# Substitutions in an antibody Fv against an archaeal MIP18 family-like protein

The target is a MIP18 family-like domain-containing protein from Archaea.

Target sequence: MMKCGRIINIRFLFFSQTLWRRTVLTELEEKVRKEVGNVVDPETGLTFGQMNMITSVKETEPGVVQIEFVPSSPFCPIAFKLAMDVKNAAAKVEGVKRAIVHCRGHTMEEAINKMVNK

Starting Fv: VH: QVQLVQSGAEVKKPGASVKVSCKAFGYTFTDYLIHWVRQAPGQGLEWVGWINPEFGNTNYAQKFQGRVTMTRDTSISTAYMELSRLRSDDTAVYYCARLGVSSGERDIWGQGTMVTVSS VL: DIQMTQSPSSVSASVGDRVTIACRASESIMFFVNWYQQRPGKAPQLLIYAASKLHSGVPSRFSGSGSGTDFTLTINSLQPEDFATYYCQQGYNLPWTFGGGTKLEIK

Backbone model:
């Protein structure tokens, strides 16, 4: 259970991507998804996009983006750091006024979301 | 039982290339990144880059971009680092290592390979 | 790149002394700091990971503390085998970076 970022866990995640990609995105949503998806996981050497860790990007108001992030394990000990990486990457995109990160599927998700979105 | 074993010392002239090998024993080679770290004589540690052995993708420190190439052969559980256009300031011990971000269980270092670059 | 500034660069101490080595990151790295010991002619060996957790087999006289930007390694009651060079290393963001090292010498 402490095997967050193991390369073998990534093979399990590759199949979900095709079902999700039918969603139409705004220009800002596409830019944000690209930027957060390019962050490199330091344990695997793969991007968050390659690991399918970014499951949703939604612009709910002009410049306000909501990002769903699912770590590769519900027990990942670095999940807070990865959630901060998502927020920081999204915040760098021109046109983003606020990025709100929603960690999902983690045993500590409520605490992570409270801390990352301060 | 878990170990990384590196190729022997090398002496090279400026402008040449060197290729150092790192063979993994006692664990599934493709499950973990292989890092390369060097140490010039009397100096500190410098991260060179890493390779993902499963997919072969790499990340290099900017200082080495364009001169370093990291590869692997999964059939023999071996990683390689090749450094080209050698200069005298590339003289160092080169280590391969399996490193973790927040876990000590992954930390395994090879014995080091001395690369000497001189005329 | 995250710079790791390590101090002092060297320290002279006697067996039985307490030594504290400092490491400062140029930006917050939370708790993602490792400490390594390197004896002459040997590869580095992990002492402390996640700022404060002892690696398996490391004597309890070693301890680490800190978070954010300021970190310390403390060695209580120095033993002869502790005279070595010590490095901090950040694993928060690529590229991985090391402190400049602290050489611990016999006084």
């Amino acid at each position: 259970m402490m095997k967050c970022g193991r390369i073998i866990n990534i093979r399990f995640l590759f199949f979900s991507q095709t079902l999700w990609r039918r969603t139409v995105l705004t220009e800002l949503e596409e830019k944000v998804r690209k930027e957060v998806g390019n962050v490199v996981d330091p344990e695997t050497g793969l991007t968050f996009g390659q690991m399918n860790m970014i499951t949703s990007v939604k612009e709910t108001e002009p410049g306000v983006v909501q990002i769903e992030f699912v770590p590769s394990s519900p027990f990942c000990p670095i999940a807070f750091k990865l959630a901060m990486d998502v927020k920081n990457a999204a915040a760098k995109v021109e046109g983003v006024k606020r990025a709100i990160v929603h960690c999902r599927g983690h045993t500590m998700e409520e605490a992570i979301n409270k801390m990352v979105n301060k | 039982q878990v170990q990384l074993v590196q190729s022997g010392a090398e002496v090279k002239k400026p402008g040449a290339s060197v290729k150092v090998s790192c063979k993994a024993f006692g664990y599934t080679f493709t499950d973990y990144l292989i890092h390369w770290v060097r140490q010039a004589p009397g100096q500190g540690l410098e991260w060179v880059g890493w390779i993902n052995p499963e997919f072969g993708n790499t990340n290099y420190a900017q200082k080495f971009q364009g001169r370093v190439t990291m590869t692997r052969d999964t059939s023999i559980s071996t990683a390689y680092m090749e450094l080209s256009r050698l200069r005298s300031d590339d003289t160092a011990v080169y280590y391969c290592a399996r490193l973790g971000v927040s876990s000590g269980e992954r930390d395994i270092w090879g014995q080091g390979t001395m690369v000497t670059v001189s005329s | 790149d995250i710079q790791m500034t390590q101090s002092p660069s060297s320290v002279s101490a006697s067996v039985g002394d307490r030594v504290t080595i400092a490491c400062r990151a140029s930006e917050s790295i939370m708790f993602f700091v490792n400490w390594y010991q390197q004896r002459p002619g040997k590869a580095p060996q992990l002492l402390i990971y996640a700022a404060s957790k002892l690696h398996s087999g490391v004597p309890s006289r070693f301890s680490g503390s800190g978070s954010g930007t300021d970190f310390t390694l403390t060695i209580n009651s120095l033993q002869p085998e502790d005279f070595a060079t010590y490095y901090c290393q950040q694993g928060y963001n690529l590229p991985w970076t090391f402190g400049g090292g602290t050489k611990l010498e016999i006084k």

All structures and binding outcomes described here come from prediction, and none has been measured.

## CDR contacts around the target's P42–L46 loop

The first mutant carries L:W96Y (H: and L: mark the binder's heavy and light chains, target residues have no prefix, and each chain is numbered sequentially). The original CDR-L3 tryptophan only grazes P42. Adding L:W96Y is predicted to weaken binding. No reliable complex emerges, so the indole may matter more than its marginal contact suggests, perhaps by supporting neighboring loops.

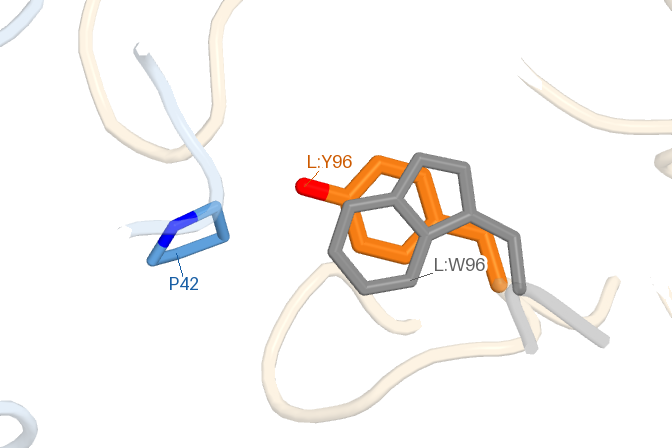
L:W96Y beside P42, with the old side chain in gray, the new one in orange and the target in blue. Dashes in these pictures mark polar contacts in a single prediction; the text goes by what most predictions agree on, which may be fewer bonds.

H:V101G removes a CDR-H3 side chain that rests against P42 and E43, at a position whose backbone hydrogen-bonds to E43. The change is computed to destabilize binding. The mutant cannot be placed with confidence, which suggests that in this background the loop depends on valine for packing or rigidity.

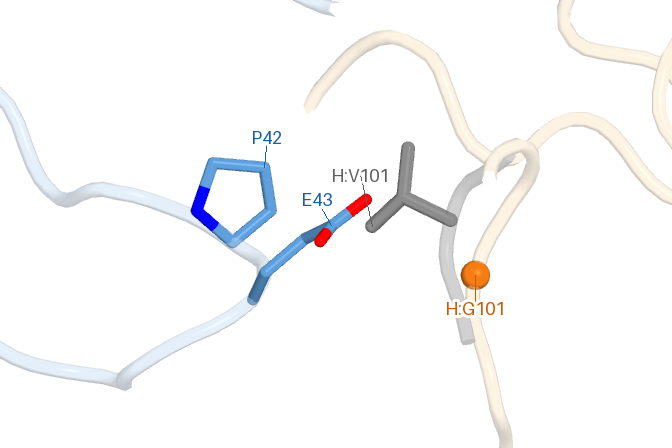
H:V101G with target residues P42 and E43.

L:W96I exchanges the tryptophan at the edge of P42 for a branched aliphatic residue. The mutant is predicted to underperform the parent sequence, still the starting Fv. Its binding mode is uncertain. Since neither tyrosine nor isoleucine serves, the size and shape of tryptophan probably count for more than aromatic or hydrophobic character alone.

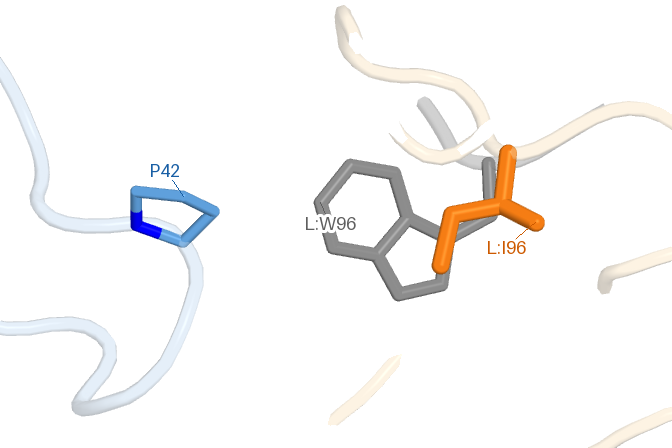
L:W96I with target residue P42.

H:L33R puts a long cation in CDR-H1, where leucine lies across E43, T44 and G45. Predicted binding worsens, and no dependable pose results. Although E43 offers an opposite charge, arginine may be hard to accommodate so close to the target backbone without burying its own charge.

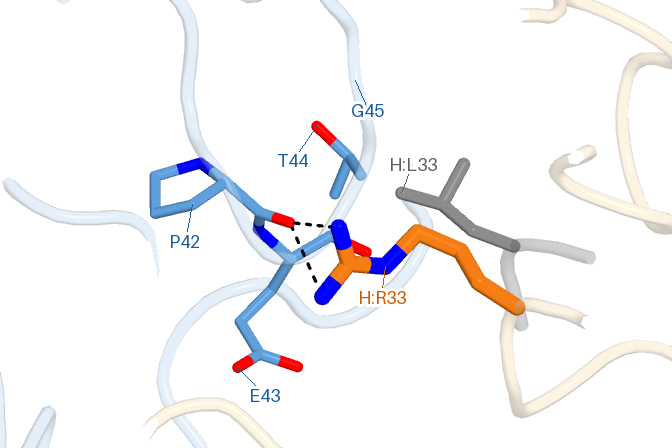
H:L33R with target residues P42 through G45.

In CDR-H2, H:W50D replaces the tryptophan covering G45 with a short acid. In the model, this seems to hurt binding. The complex is poorly defined. Glycine leaves its backbone accessible to a flat ring, and aspartate likely forfeits that cover while bringing negative charge near D41 and E43.

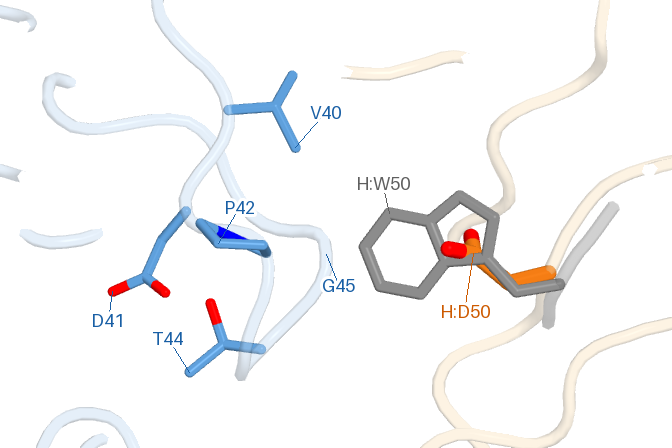
H:W50D with target residues V40, D41, P42, T44 and G45.

H:L33N swaps the leucine over E43, T44 and G45 for a polar residue of similar size. The substitution is expected to make binding weaker. No convincing pose is found. Taken with the arginine mutant, this suggests that the position needs a nonpolar surface.

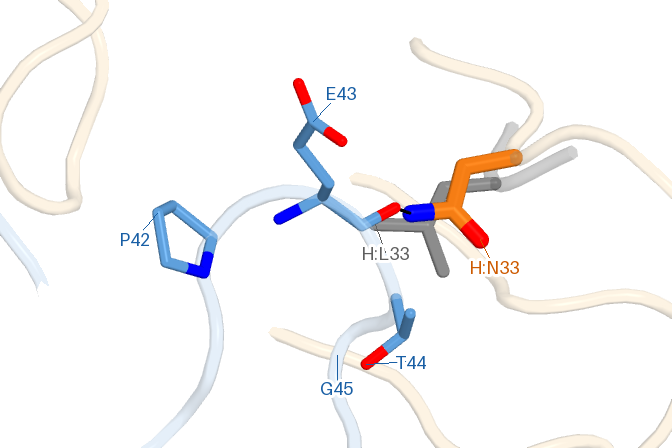
H:L33N with target residues P42 through G45.

## CDR-H3 and CDR-H2 near C4, E43 and G45

H:R106G deletes a CDR-H3 side chain that forms a salt bridge with E43 and a hydrogen bond to the backbone of C4. The computed effect on binding is destabilizing. The mutant has no well-defined placement, plausibly because glycine cannot link these separate stretches of the target.

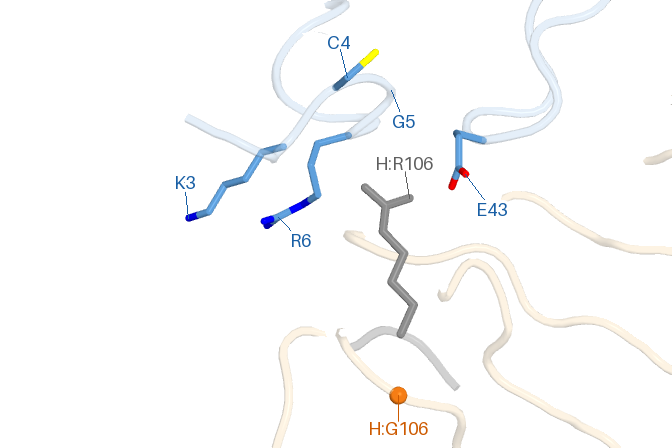
H:R106G laid onto the parent pose, with target residues K3 through R6 and E43.

H:R106L replaces the same arginine, the partner of C4 and E43, with a sizable hydrophobe. This mutant is predicted to fall short of the parent sequence, and its pose is unresolved. Bulk alone appears insufficient, pointing to the reach, charge or hydrogen bonding of arginine.

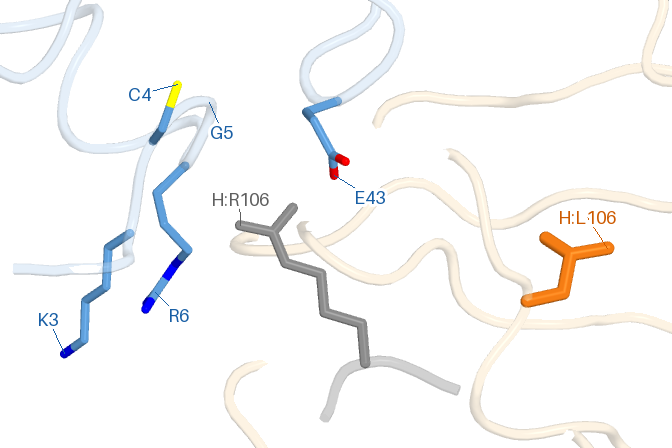
H:R106L laid onto the parent pose, with target residues K3 through R6 and E43.

H:N57S shortens a CDR-H2 residue that hydrogen-bonds to the backbone of G45. Predicted binding improves, and the mutant becomes the parent sequence. Serine only brushes G45 and L46. Elsewhere, H:W50 gains packing against P42, while L:N93 loses its hydrogen bond to K81. The smaller residue may let CDR-H2 settle more favorably on the target loop, outweighing the lost polar contacts.

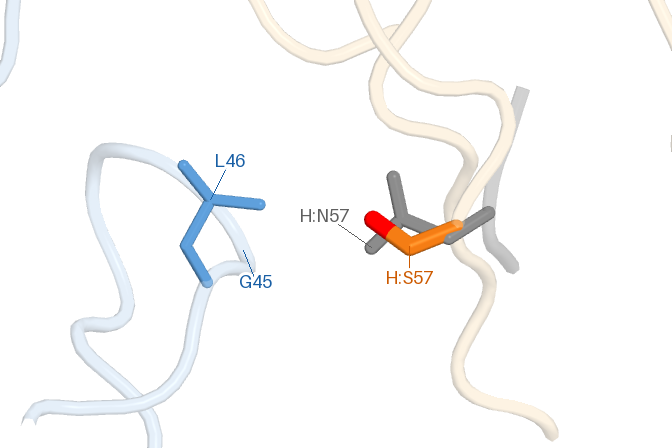
H:N57S with target residues G45 and L46.

## The light chain and the helical surface around K81

L:Y92E introduces an acid in CDR-L3, where tyrosine lies against K81 and hydrogen-bonds to it through the backbone. The substitution seems to hurt modelled binding severely. No trustworthy pose remains. A possible salt bridge to lysine apparently cannot replace the packing of an aromatic ring.

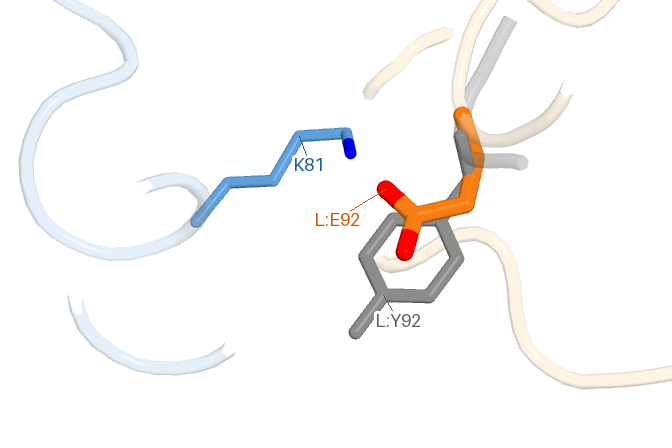
L:Y92E with target residue K81.

L:Y92K places a positive charge at the same K81-facing tyrosine. Adding it is expected to make binding far weaker, and the complex cannot be modelled confidently. Repulsion from K81 may contribute, but because both charges fare badly, loss of the ring is the simpler explanation.

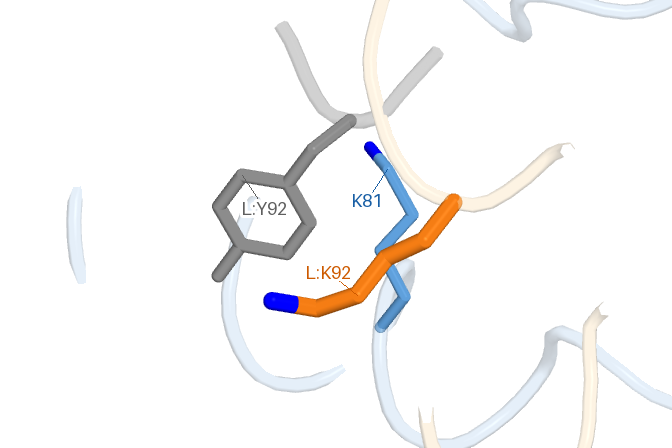
L:Y92K with target residue K81.

## CDR-H2 between I7 and T44

H:N52W greatly enlarges an asparagine that contacts I7 and hydrogen-bonds to the backbone of T44. The change is computed to be strongly destabilizing for binding. The mutant lacks a credible pose. Tryptophan probably crowds this site and cannot reproduce the geometry of the amide's hydrogen bond.

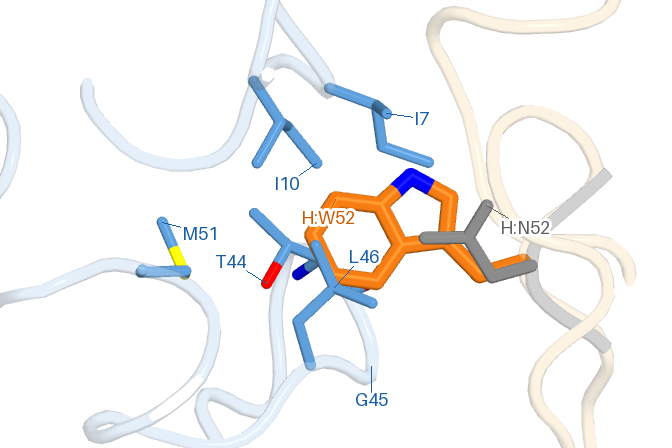
H:N52W laid onto the parent pose, with target residues I7, I10, T44, G45, L46 and M51.

## CDR-L1 and CDR-L3 along I78–D85

L:M30V shortens a CDR-L1 methionine that, in the parent sequence, nestles against F80 and M84. The mutant is predicted to underperform by a wide margin, and its placement is uncertain. Short, β-branched valine likely lacks the reach and flexibility to fit this hydrophobic patch.

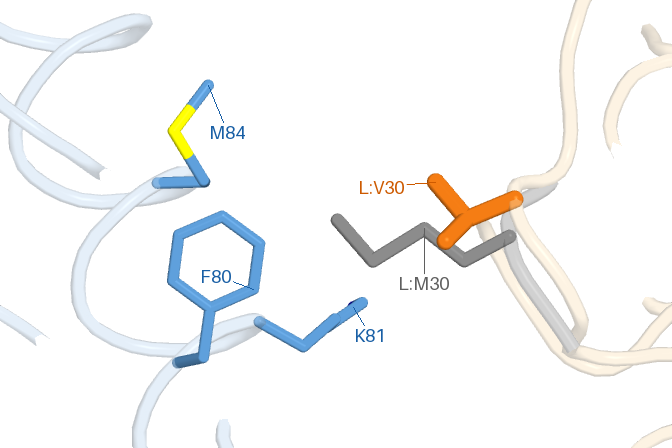
L:M30V laid onto the parent pose, with target residues F80, K81 and M84.

L:N93P alters a CDR-L3 asparagine that now makes only glancing contact with K81 and D85. Predicted binding worsens sharply, with no reliable pose. Such faint contacts do not explain the loss. Proline restricts the backbone and removes its amide hydrogen, so it may distort the loop and displace the adjacent L:Y92.

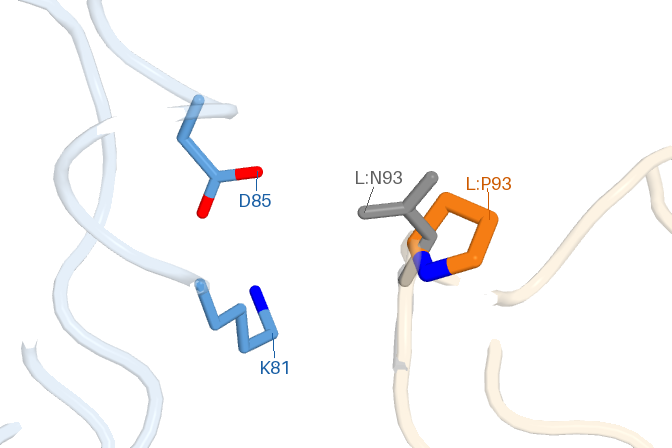
L:N93P with target residues K81 and D85.

L:F32L trades the CDR-L1 phenylalanine that presses on I78 and K81 for a smaller hydrophobe. This seems to help binding in the prediction, and it joins H:N57S in the parent sequence. Leucine keeps the contact with K81 but not with I78. The contacts alone do not account for the gain, though leucine may fit more easily against the helix than a rigid ring does.

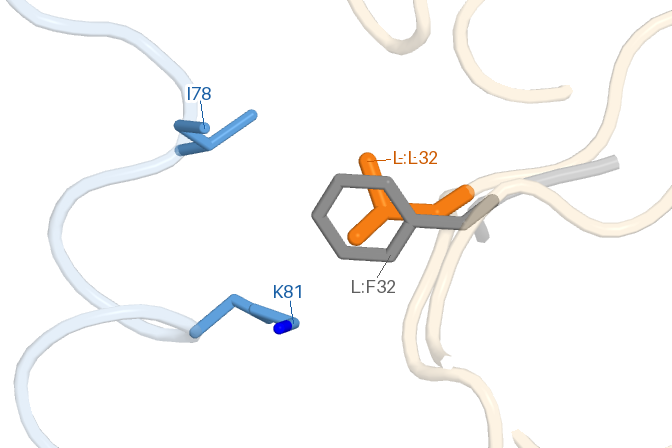
L:F32L with target residues I78 and K81.

## CDR-H1 and CDR-H3 around E43

H:L33F brings an aromatic ring to the site where leucine spans E43, T44 and G45. Adding it is expected to leave binding about the same, and it is not carried forward. The Fv adopts a different pose, with phenylalanine against E43, S73 and P77. A hydrophobe thus appears better tolerated than arginine or asparagine, although the backgrounds differ and the shifted pose leaves open whether the ring fits the original site.

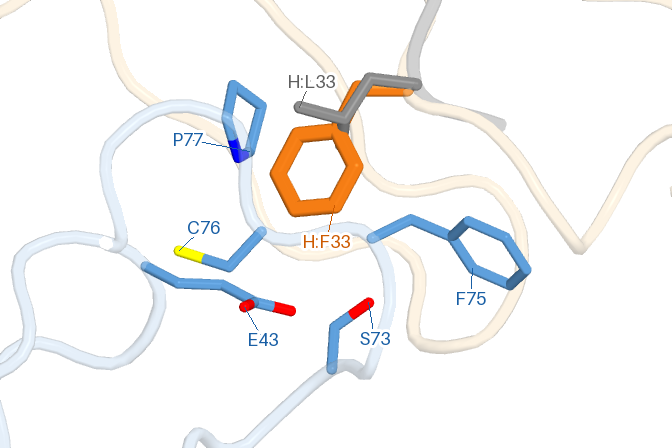
H:L33F with the parent binder laid onto the mutant's pose, beside target residues E43, S73, F75, C76 and P77.

H:V101G is now made in the parent sequence carrying H:N57S and L:F32L. Here valine contacts P42, E43 and I78, and its backbone hydrogen-bonds to E43. The change is computed to stabilize binding and is retained. Glycine scarcely meets E43, but the neighboring H:S102 gains packing against I78 and a hydrogen bond to its backbone, and H:Y32 reaches G5. Meanwhile, H:W50 loses contact with V40 and P42, and H:F55 with I10.

Glycine may free CDR-H3 to bring H:S102 against the helix. Because the same substitution is unfavorable in the starting Fv, that freedom seems to pay only when H:N57S, L:F32L or both are present. These mutants do not show which is responsible.

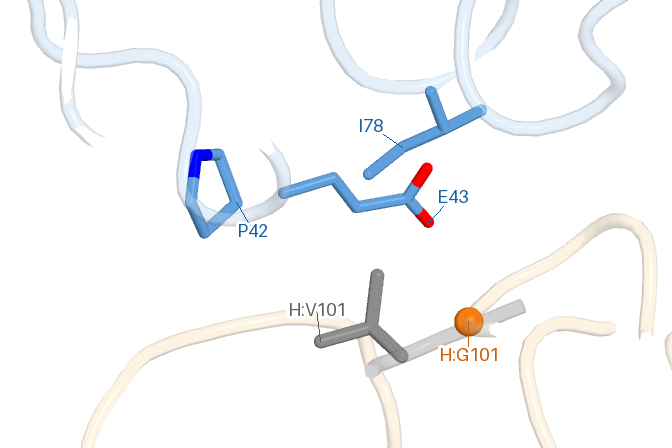
H:V101G with target residues P42, E43 and I78.

## The interface as a whole

The best design combines H:N57S, H:V101G and L:F32L. It is predicted to bind far better than the starting Fv, with moderate confidence in the modelled interface.

Final Fv: VH: QVQLVQSGAEVKKPGASVKVSCKAFGYTFTDYLIHWVRQAPGQGLEWVGWINPEFGSTNYAQKFQGRVTMTRDTSISTAYMELSRLRSDDTAVYYCARLGGSSGERDIWGQGTMVTVSS VL: DIQMTQSPSSVSASVGDRVTIACRASESIMFLVNWYQQRPGKAPQLLIYAASKLHSGVPSRFSGSGSGTDFTLTINSLQPEDFATYYCQQGYNLPWTFGGGTKLEIK

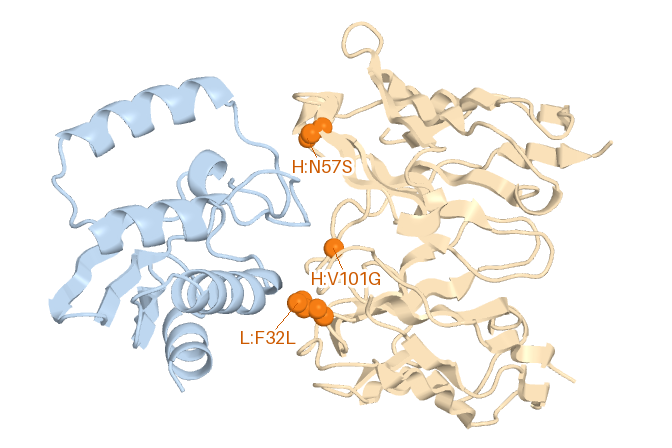
The final complex, with the target in pale blue, the binder in pale orange and the side chains at H:N57S, H:V101G and L:F32L as orange spheres.

On the target's P42–L46 loop, the predictions favor hydrophobic cover from H:L33, H:W50, H:F55 and L:W96, together with a compact amide at H:N52 that bonds to the T44 backbone. On the helical surface, they favor a long, flexible hydrophobe at L:M30 for F80, M84 and M115, and nonpolar packing around K81 from L:L32 and the ring of L:Y92. In the final model, L:L32 also reaches I78, and L:N93 again hydrogen-bonds to K81.

Near the target's N-terminus, H:D31 pairs with R6 and H:Y32 covers G5 and R6, although these positions, like H:F55, are not tested by substitution. Arginine is preferred at H:R106 in the starting Fv, but it is not among the final contacts, so its later role is uncertain.

The predictions disfavor replacing the tested hydrophobic contacts with charged or polar residues, even beside a complementary target charge. They also disfavor a bulky residue at H:N52, smaller ones at L:M30 or L:W96, and proline at L:N93. Every predicted gain comes from trimming a side chain, to give H:S57, L:L32 and H:G101, and the glycine is favored only in the already modified background.